Substitutions in a minibinder against a Faecalibacterium Tat signal sequence protein

The target was a Faecalibacterium protein annotated as a Tat (twin-arginine translocation) pathway signal sequence, possibly one domain of it: MKNITRRGFLQLMAATALVCATAPLTGCGKKNKKKLIIGTWYRQGSDDLAFTIYDDGTCMIDNDYGKGTWSIANEDQFTLTGFYGNSEIFTIIAIDKKSVTFGPPNADKNTDQTIVFWHTAEDAKNNAG

The starting design was an 83-residue minibinder: SKKELRRILQKFFRILGGYLPVNRVAVSKEIYRVVDAGSEEAFQEMLDKMEELLEKVKDAEHYEDLKKLYEEAKEAMEEELAQ

In silico complex, binder last:
Amino acid sequence: MKNITRRGFLQLMAATALVCATAPLTGCGKKNKKKLIIGTWYRQGSDDLAFTIYDDGTCMIDNDYGKGTWSIANEDQFTLTGFYGNSEIFTIIAIDKKSVTFGPPNADKNTDQTIVFWHTAEDAKNNAG
Amino acid sequence: SKKELRRILQKFFRILGGYLPVNRVAVSKEIYRVVDAGSEEAFQEMLDKMEELLEKVKDAEHYEDLKKLYEEAKEAMEEELAQ
């Protein structure tokens, strides 16, 4: 039998929410990355729109190629499949609410072979890298 | 413009990736390096590489699209050098 009062339940929920909010790297895993990857992405060092990721599993690559699809496998292997049917695979090195850092397929988290995208063109242009 | 040139080059290598293995991270970095440099030497190096790659995919379904993008890249590079 649970012995949690309404106040104790809220404190438990708040503590759990704090852990998830403070640990996008470990507390939320693949599901959190699927939420964070949704939206438009601009290439760092420019205001170039690179791709848009939709929550229905589709994407738009460079607006000119029509709709594609995307997926995340093994927690960090991000795949874009374009309208030509070809696939582009990246490792999600880091992701948060503003940016994503990609490496080559199956890259070590310490790789220096990275590219960065931002949710806004302003951040992408202002963060030369 | 540099933005247009980057877009053309990205389209070329994205289509090419359906026929040849392409390291998209390395290609993306090289595209940005070449266009940011904006020099005749950097542009010619990129054009030479694109020509070499075109020879490898002459039988590709989208070969004519790749050739068109190559010519568009060349024109965009000439416009950048004229400024």
């Amino acid at each position: 039998m649970k012995n949690i009062t309404r106040r104790g339940f809220l404190q438990l929920m708040a503590a759990t929410a704090l852990v998830c909010a403070t640990a996008p790297l470990t507390g939320c895993g693949k599901k959190n990355k699927k939420k964070l990857i949704i939206g438009t992405w601009y290439r760092q060092g420019s205001d170039d729109l690179a791709f848009t990721i939709y929550d229905d599993g589709t994407c738009m690559i460079d607006n000119d190629y029509g709709k594609g699809t995307w997926s995340i496998a093994n927690e960090d292997q991000f795949t874009l499949t374009g309208f030509y049917g070809n696939s582009e695979i990246f490792t999600i090195i880091a992701i948060d609410k503003k940016s994503v850092t990609f490496g080559p397929p199956n890259a070590d988290k310490n790789t220096d072979q990275t590219i960065v995208f931002w949710h806004t063109a302003e951040d992408a242009k202002n963060n030369a890298g | 413009s540099k933005k247009e040139l980057r877009r053309i080059l990205q389209k070329f290598f994205r289509i090419l990736g359906g026929y040849l293995p392409v390291n998209r991270v390395a290609v993306s970095k090289e595209i940005y390096r070449v266009v940011d440099a904006g020099s005749e030497e950097a542009f010619q190096e990129m054009l030479d590489k694109m020509e070499e790659l075109l020879e490898k995919v002459k039988d590709a379904e989208h070969y004519e699209d790749l050739k068109k993008l190559y010519e568009e890249a060349k024109e965009a590079m000439e416009e950048e050098l004229a400024q």

No experiments were involved, and all structures and effects on binding are computed predictions.

The site spanned strands and acidic loops of the target. From binder helix 1, K3, R6 and R7 formed salt bridges with target D47, D48 and D62/D64, respectively. Binder K11 rested on target Y65, R14 reached target I61, N86 and E88, and binder I15 and loop residue H62 met target Y84. From helix 2, R24 paired with target E88, V25 nestled among target F90, P104, I115 and their neighbours, and K29 leaned on target I115. Binder S28 and Y32 both contacted target R43.

The first mutant, S28W, was expected to enhance affinity. The serine had hydrogen-bonded to target R43, whereas the tryptophan lay against R43 and extended to target A50, F51, I115 and F117. The binder shifted, and its R7 lost the salt bridge to target D64. Covering a largely nonpolar patch probably outweighed the lost polar contacts. This mutant became the working design.

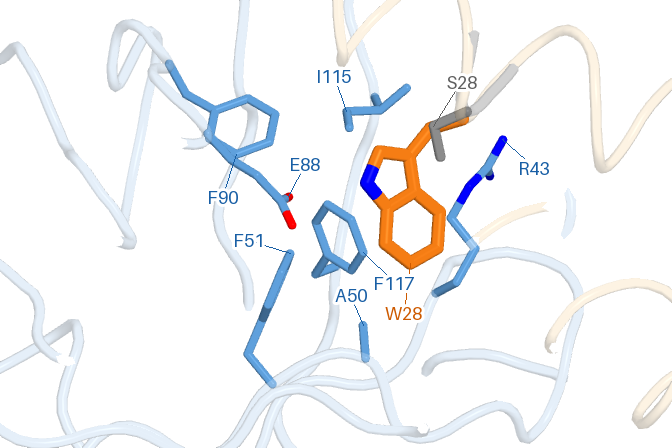
S28W near target R43, A50, F51, I115 and F117, with the old binder laid onto the new pose (old side chain gray, new orange, target residues blue). Each close-up shows one of several predicted models, with close polar atoms joined by dashes; some don't hold up in repeat predictions, and the text doesn't count them.

K11E with A26K was expected to reduce affinity sharply. Binder K11 had packed against target Y65, but the glutamate only grazed target N63 and Y65, and position 26 made no lasting contact in either form. The pose moved, and binder Y32 lost its hydrogen bond to target D48. A carboxylate may be unwelcome beside this acidic loop, although the substitutions were not separated.

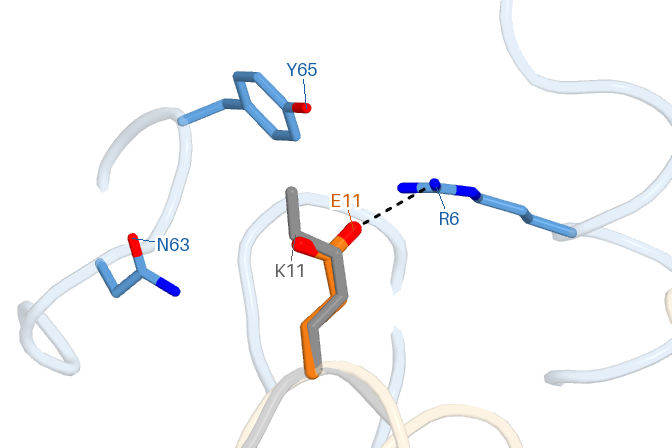
K11E with target N63 and Y65, the old binder laid onto the new pose.

A large reduction in affinity was also predicted for P21I with N23L, in the loop before helix 2. Binder P21 had made no stable contact and N23 had only brushed target P104, yet the mutant could not be placed reliably. Those contacts did not explain the loss; the loop's shape may have mattered.

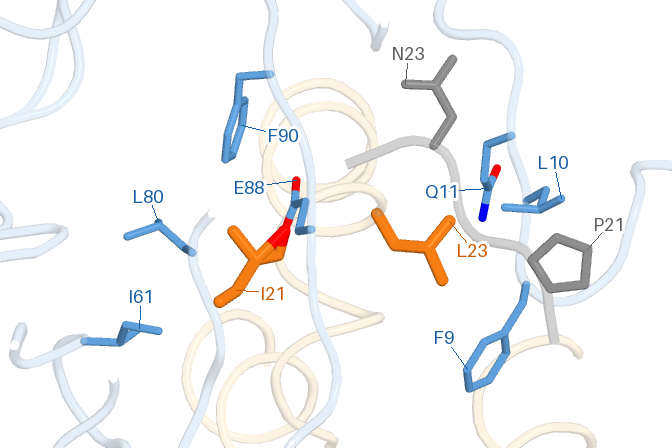
P21I and N23L with target residues including I61, L80, E88 and F90.

Y32N was expected to reduce affinity greatly. The tyrosine had lain against target R43 and D48 and hydrogen-bonded to D48, while the asparagine kept only the packing with R43. Binder R6 also ended up near the like charge of target R43. The shorter side chain apparently could not span R43 and D48.

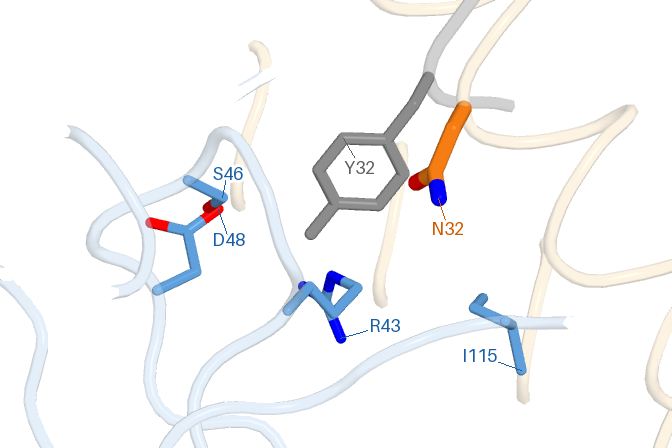
Y32N beside target R43, S46, D48 and I115.

For N23E, the expectation was much lower affinity. Slight contact with target P104 gave way to a complex with no dependable binding mode. Added negative charge near an acidic site was a possible cause, but the contacts could not establish it.

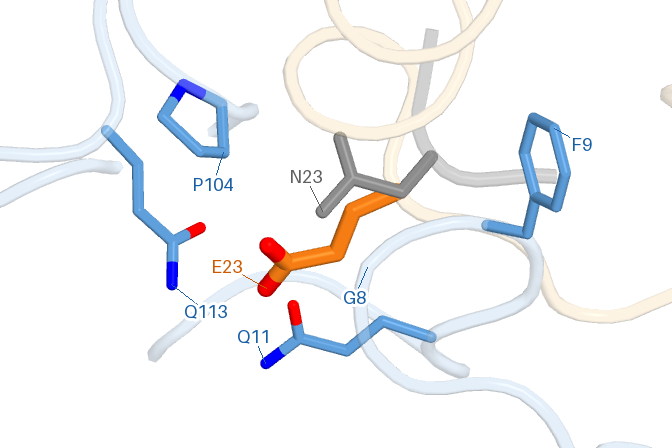
N23E laid onto the earlier design's pose, near target P104 and Q113.

E45W was expected to leave affinity about unchanged. Neither side chain at this helix 3 position engaged the target consistently, so the tryptophan presumably had nothing to cover. The working design still carried only S28W.

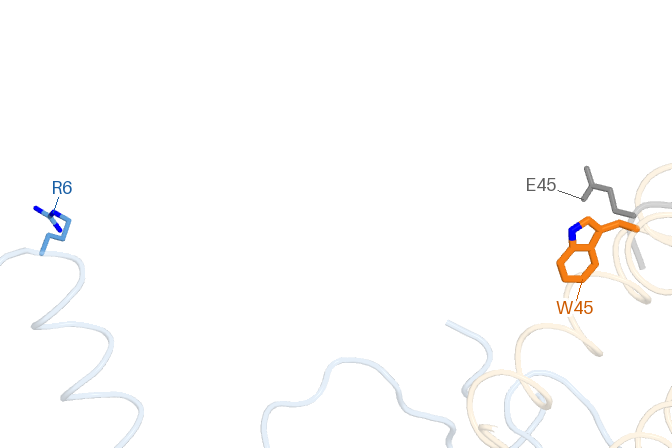
E45W shown with target R6.

Together, P21Y and R24Y were expected to reduce affinity severely. Binder Y24 preserved the arginine's packing against target E88 and F90 but not its salt bridge to E88, and binder Y21 scarcely reached target P105. The salt bridge from binder K3 to target D47 and the hydrogen bond from binder Y32 to target D48 also disappeared. New contacts, including a hydrogen bond from binder W28 to target E88, evidently did not compensate.

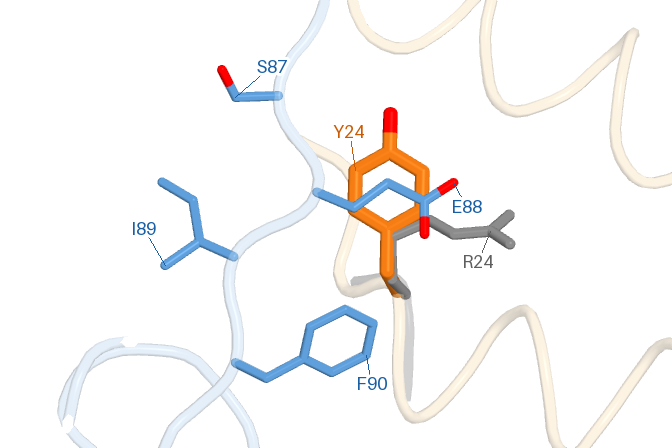
R24Y beside target S87, E88, I89 and F90.

Reduced affinity was expected from R24P with E30Y. The proline sat against target E88, F90 and P105 without the salt bridge, position 30 stayed out of the interface, and binder K29 left target I115. The missing charge or proline's backbone constraint could have contributed.

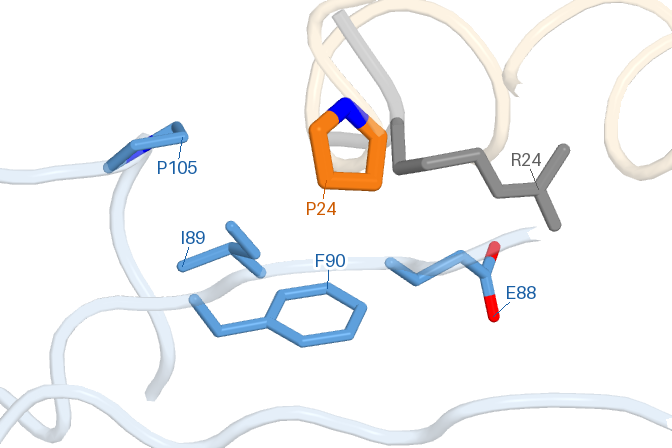
R24P beside target E88, I89, F90 and P105.

Pairing Y32N with K49L was expected to reduce affinity greatly. Binder N32 now hydrogen-bonded to target R43 in a shifted pose, but again missed target D48. Binder L49, on helix 3, merely skimmed target F9. The result resembled Y32N alone, suggesting that removal of the tyrosine was enough to account for it.

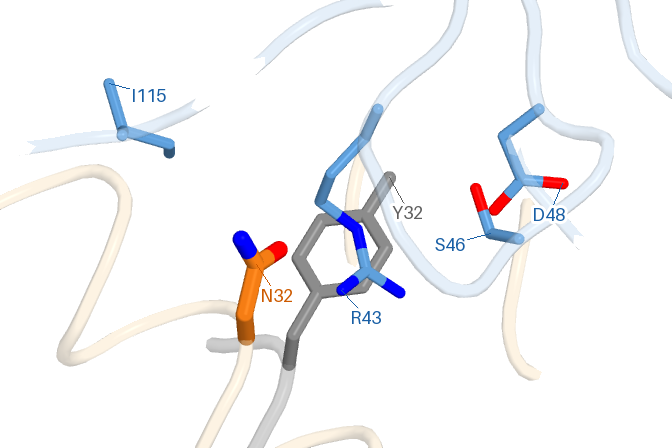
Y32N in the mutant with K49L, near target R43, S46, D48 and I115.

W28D with E30F was expected to enhance affinity. The aspartate gave up most of the tryptophan's packing, kept contact with target I115 and formed a salt bridge with target R43. The binder shifted, and its I15 gained a backbone hydrogen bond to target N86. Position 30 made no persistent contact before or after, so charge pairing was the likelier explanation, though neither substitution was tested alone. Both entered the working design.

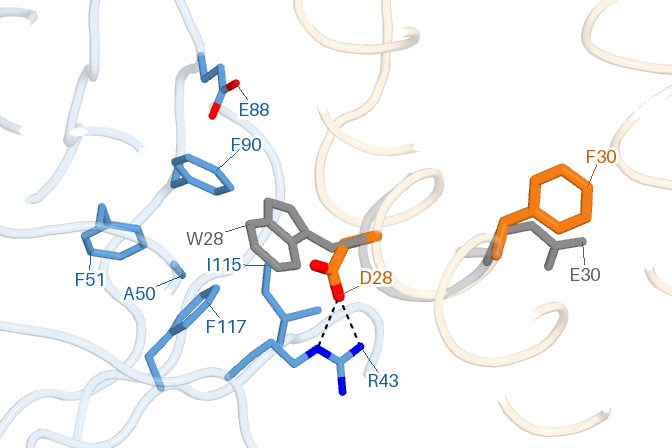
W28D and E30F with target residues including R43, A50, F51, I115 and F117.

On this background, N23E with R24Q was expected to reduce affinity. Binder E23 settled against target P104, which the asparagine had hardly touched. Binder Q24 stayed on target E88 and F90 but lacked the salt bridge, and binder K3 lost a hydrogen bond to the backbone of target D47. These polar losses may have outweighed the added packing.

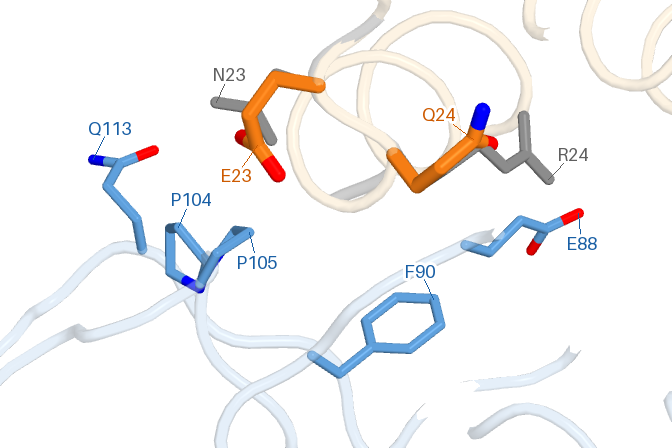
N23E and R24Q near target E88, F90, P104, P105 and Q113.

R24Q alone brought a large expected reduction in affinity. Again the packing on target E88 and F90 survived, while the salt bridge and binder K3's hydrogen bond to target D47 were lost, this time with a shift in pose. The arginine's charge seemed useful in this background.

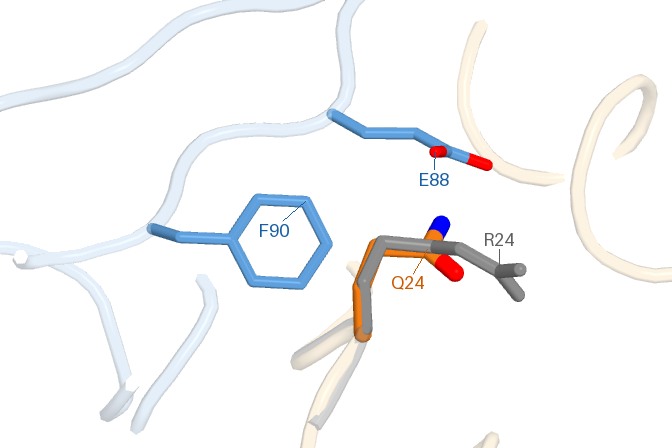
R24Q at target E88 and F90, the old binder laid onto the new pose.

Q10L with R24Q was expected to enhance affinity. Binder Q24 packed as in the previous mutant, and position 10, on helix 1, had no sustained target contact as glutamine or leucine. In the shifted pose, however, binder K11 and R14 hydrogen-bonded to the backbone of target N63, and K11 met target Y84. Binder R14 lost its salt bridge to target E88, and binder I15 its backbone bond to target N86. Comparison with R24Q alone pointed to Q10L as the difference, perhaps through a reseating of helix 1, but whether it would help with R24 retained was untested. Both substitutions were carried forward.

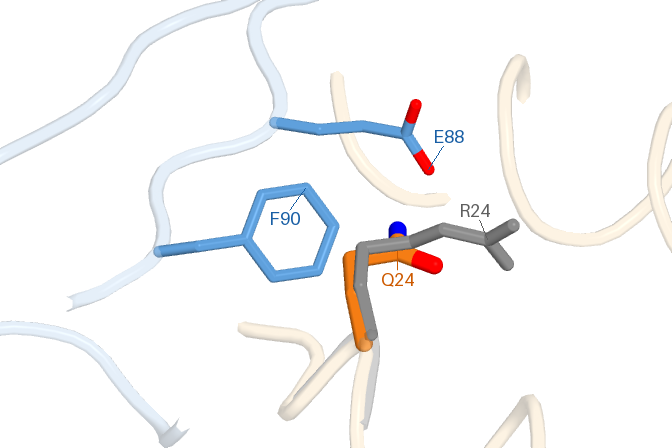
R24Q in the mutant with Q10L, at target E88 and F90.

Little change in affinity was expected from Q24V, and it was not kept. Valine rested on target E88 and F90 as glutamine had. Binder N23 gained packing on target P104, while binder V25 lost it on target F90. The glutamine's amide therefore appeared dispensable here.

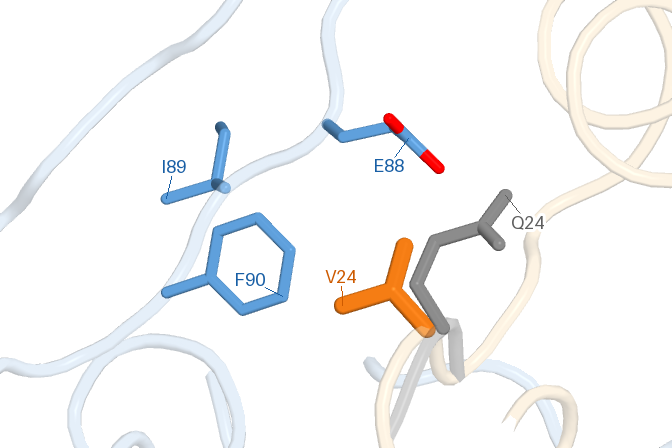
Q24V near target E88, I89 and F90, the old binder laid onto the new pose.

R7N was expected to reduce affinity steeply. The arginine had formed a salt bridge with target D62, along with packing and a backbone hydrogen bond at target N63, but the asparagine barely reached D62. Binder K3 also lost its salt bridges to target D47 and D48, and binder K11 its bond to target N63, although binder R14 regained its pairing with target E88. The long cationic side chain probably helped hold helix 1 against the acidic loops.

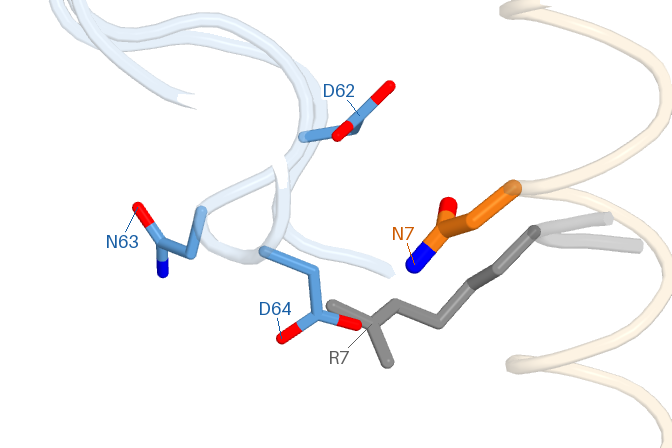
R7N beside target D62, N63 and D64.

G18A with D28F gave a large predicted reduction in affinity and no trustworthy pose. Binder G18 had lightly touched target N86, and binder D28 had paired with target R43. Phenylalanine cannot form that salt bridge, but tryptophan had been accepted here in an earlier background, so bulk alone was a doubtful explanation. The alanine may have contributed.

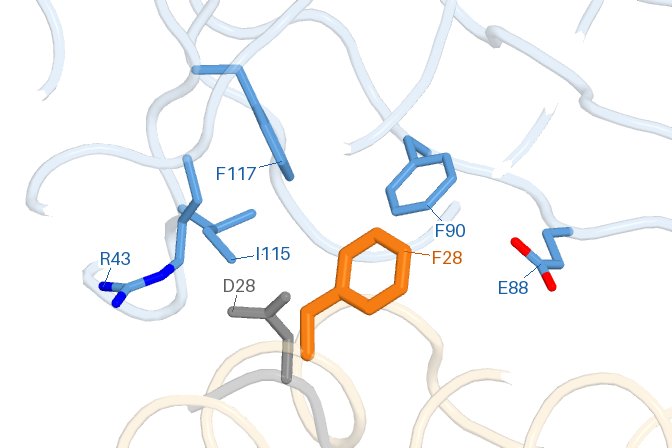
D28F with target R43, E88, F90, I115 and F117.

D28R was expected to reduce affinity drastically, and the binder's placement was again uncertain. The substitution replaced the salt-bridge partner of target R43 with a like charge. Repulsion was a reasonable inference, since serine, tryptophan and aspartate had each found a way to engage that arginine.

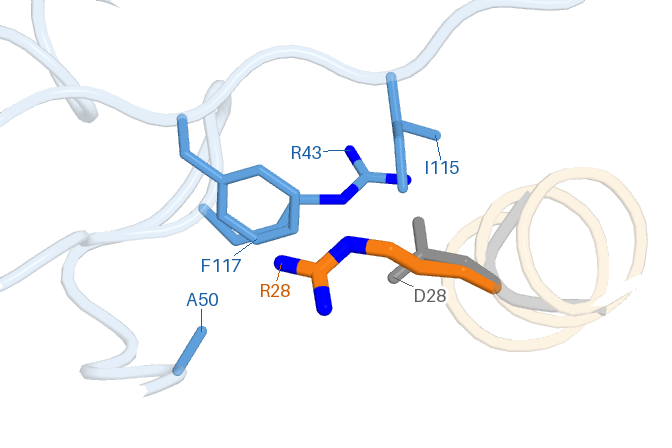
D28R laid onto the earlier design's pose, near target R43, A50, I115 and F117.

Y32N, made in the updated working design, was once more expected to reduce affinity greatly. The tyrosine had packed against target R43 and hydrogen-bonded to target D48, and without it no reliable complex emerged. The preference for tyrosine over asparagine thus persisted across backgrounds.

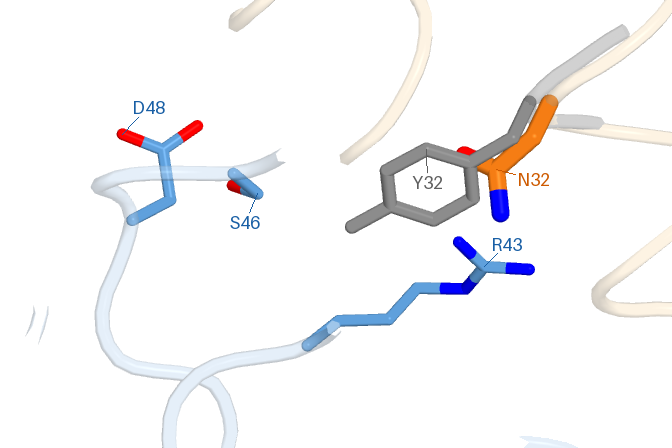
Y32N with target R43, S46 and D48.

The best design carried Q10L, R24Q, S28D and E30F relative to the start: SKKELRRILLKFFRILGGYLPVNQVAVDKFIYRVVDAGSEEAFQEMLDKMEELLEKVKDAEHYEDLKKLYEEAKEAMEEELAQ

Its interface was modelled with confidence, and the substitutions together were expected to enhance affinity greatly over the starting design.

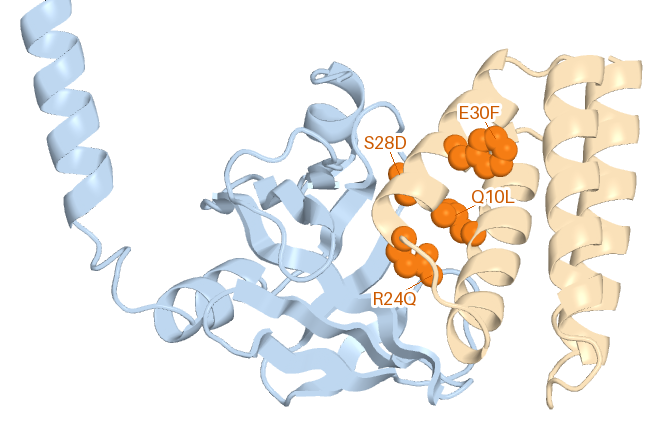
The whole final complex, with the target pale blue, the binder pale orange and side chains that differ from the start as orange spheres.

Overall, the predictions favored a binder that matched the target's charges locally. On helix 1, that meant long basic side chains: K3 and R6 at the target's D47/D48 loop, R7 at target D62, and K11 and R14 at the backbone of target N63. On helix 2, they favored a tyrosine at 32 spanning target R43 and D48, and a partner for R43 at 28, either tryptophan covering the adjacent nonpolar patch or, better in combination with F30, aspartate. Binder V25 near target F90, P104 and I115, K29 on target I115, and I15 and H62 on target Y84 supplied packing, though none was varied. Binder position 24 accepted glutamine or valine against target E88 and F90 once L10 was present.

The predictions disfavored asparagine at binder position 7 or 32, arginine at 28, and removal of R24 without L10. Every mutant that altered binder P21 or N23, or made position 11 acidic, also lost predicted affinity, although most of those carried a second substitution.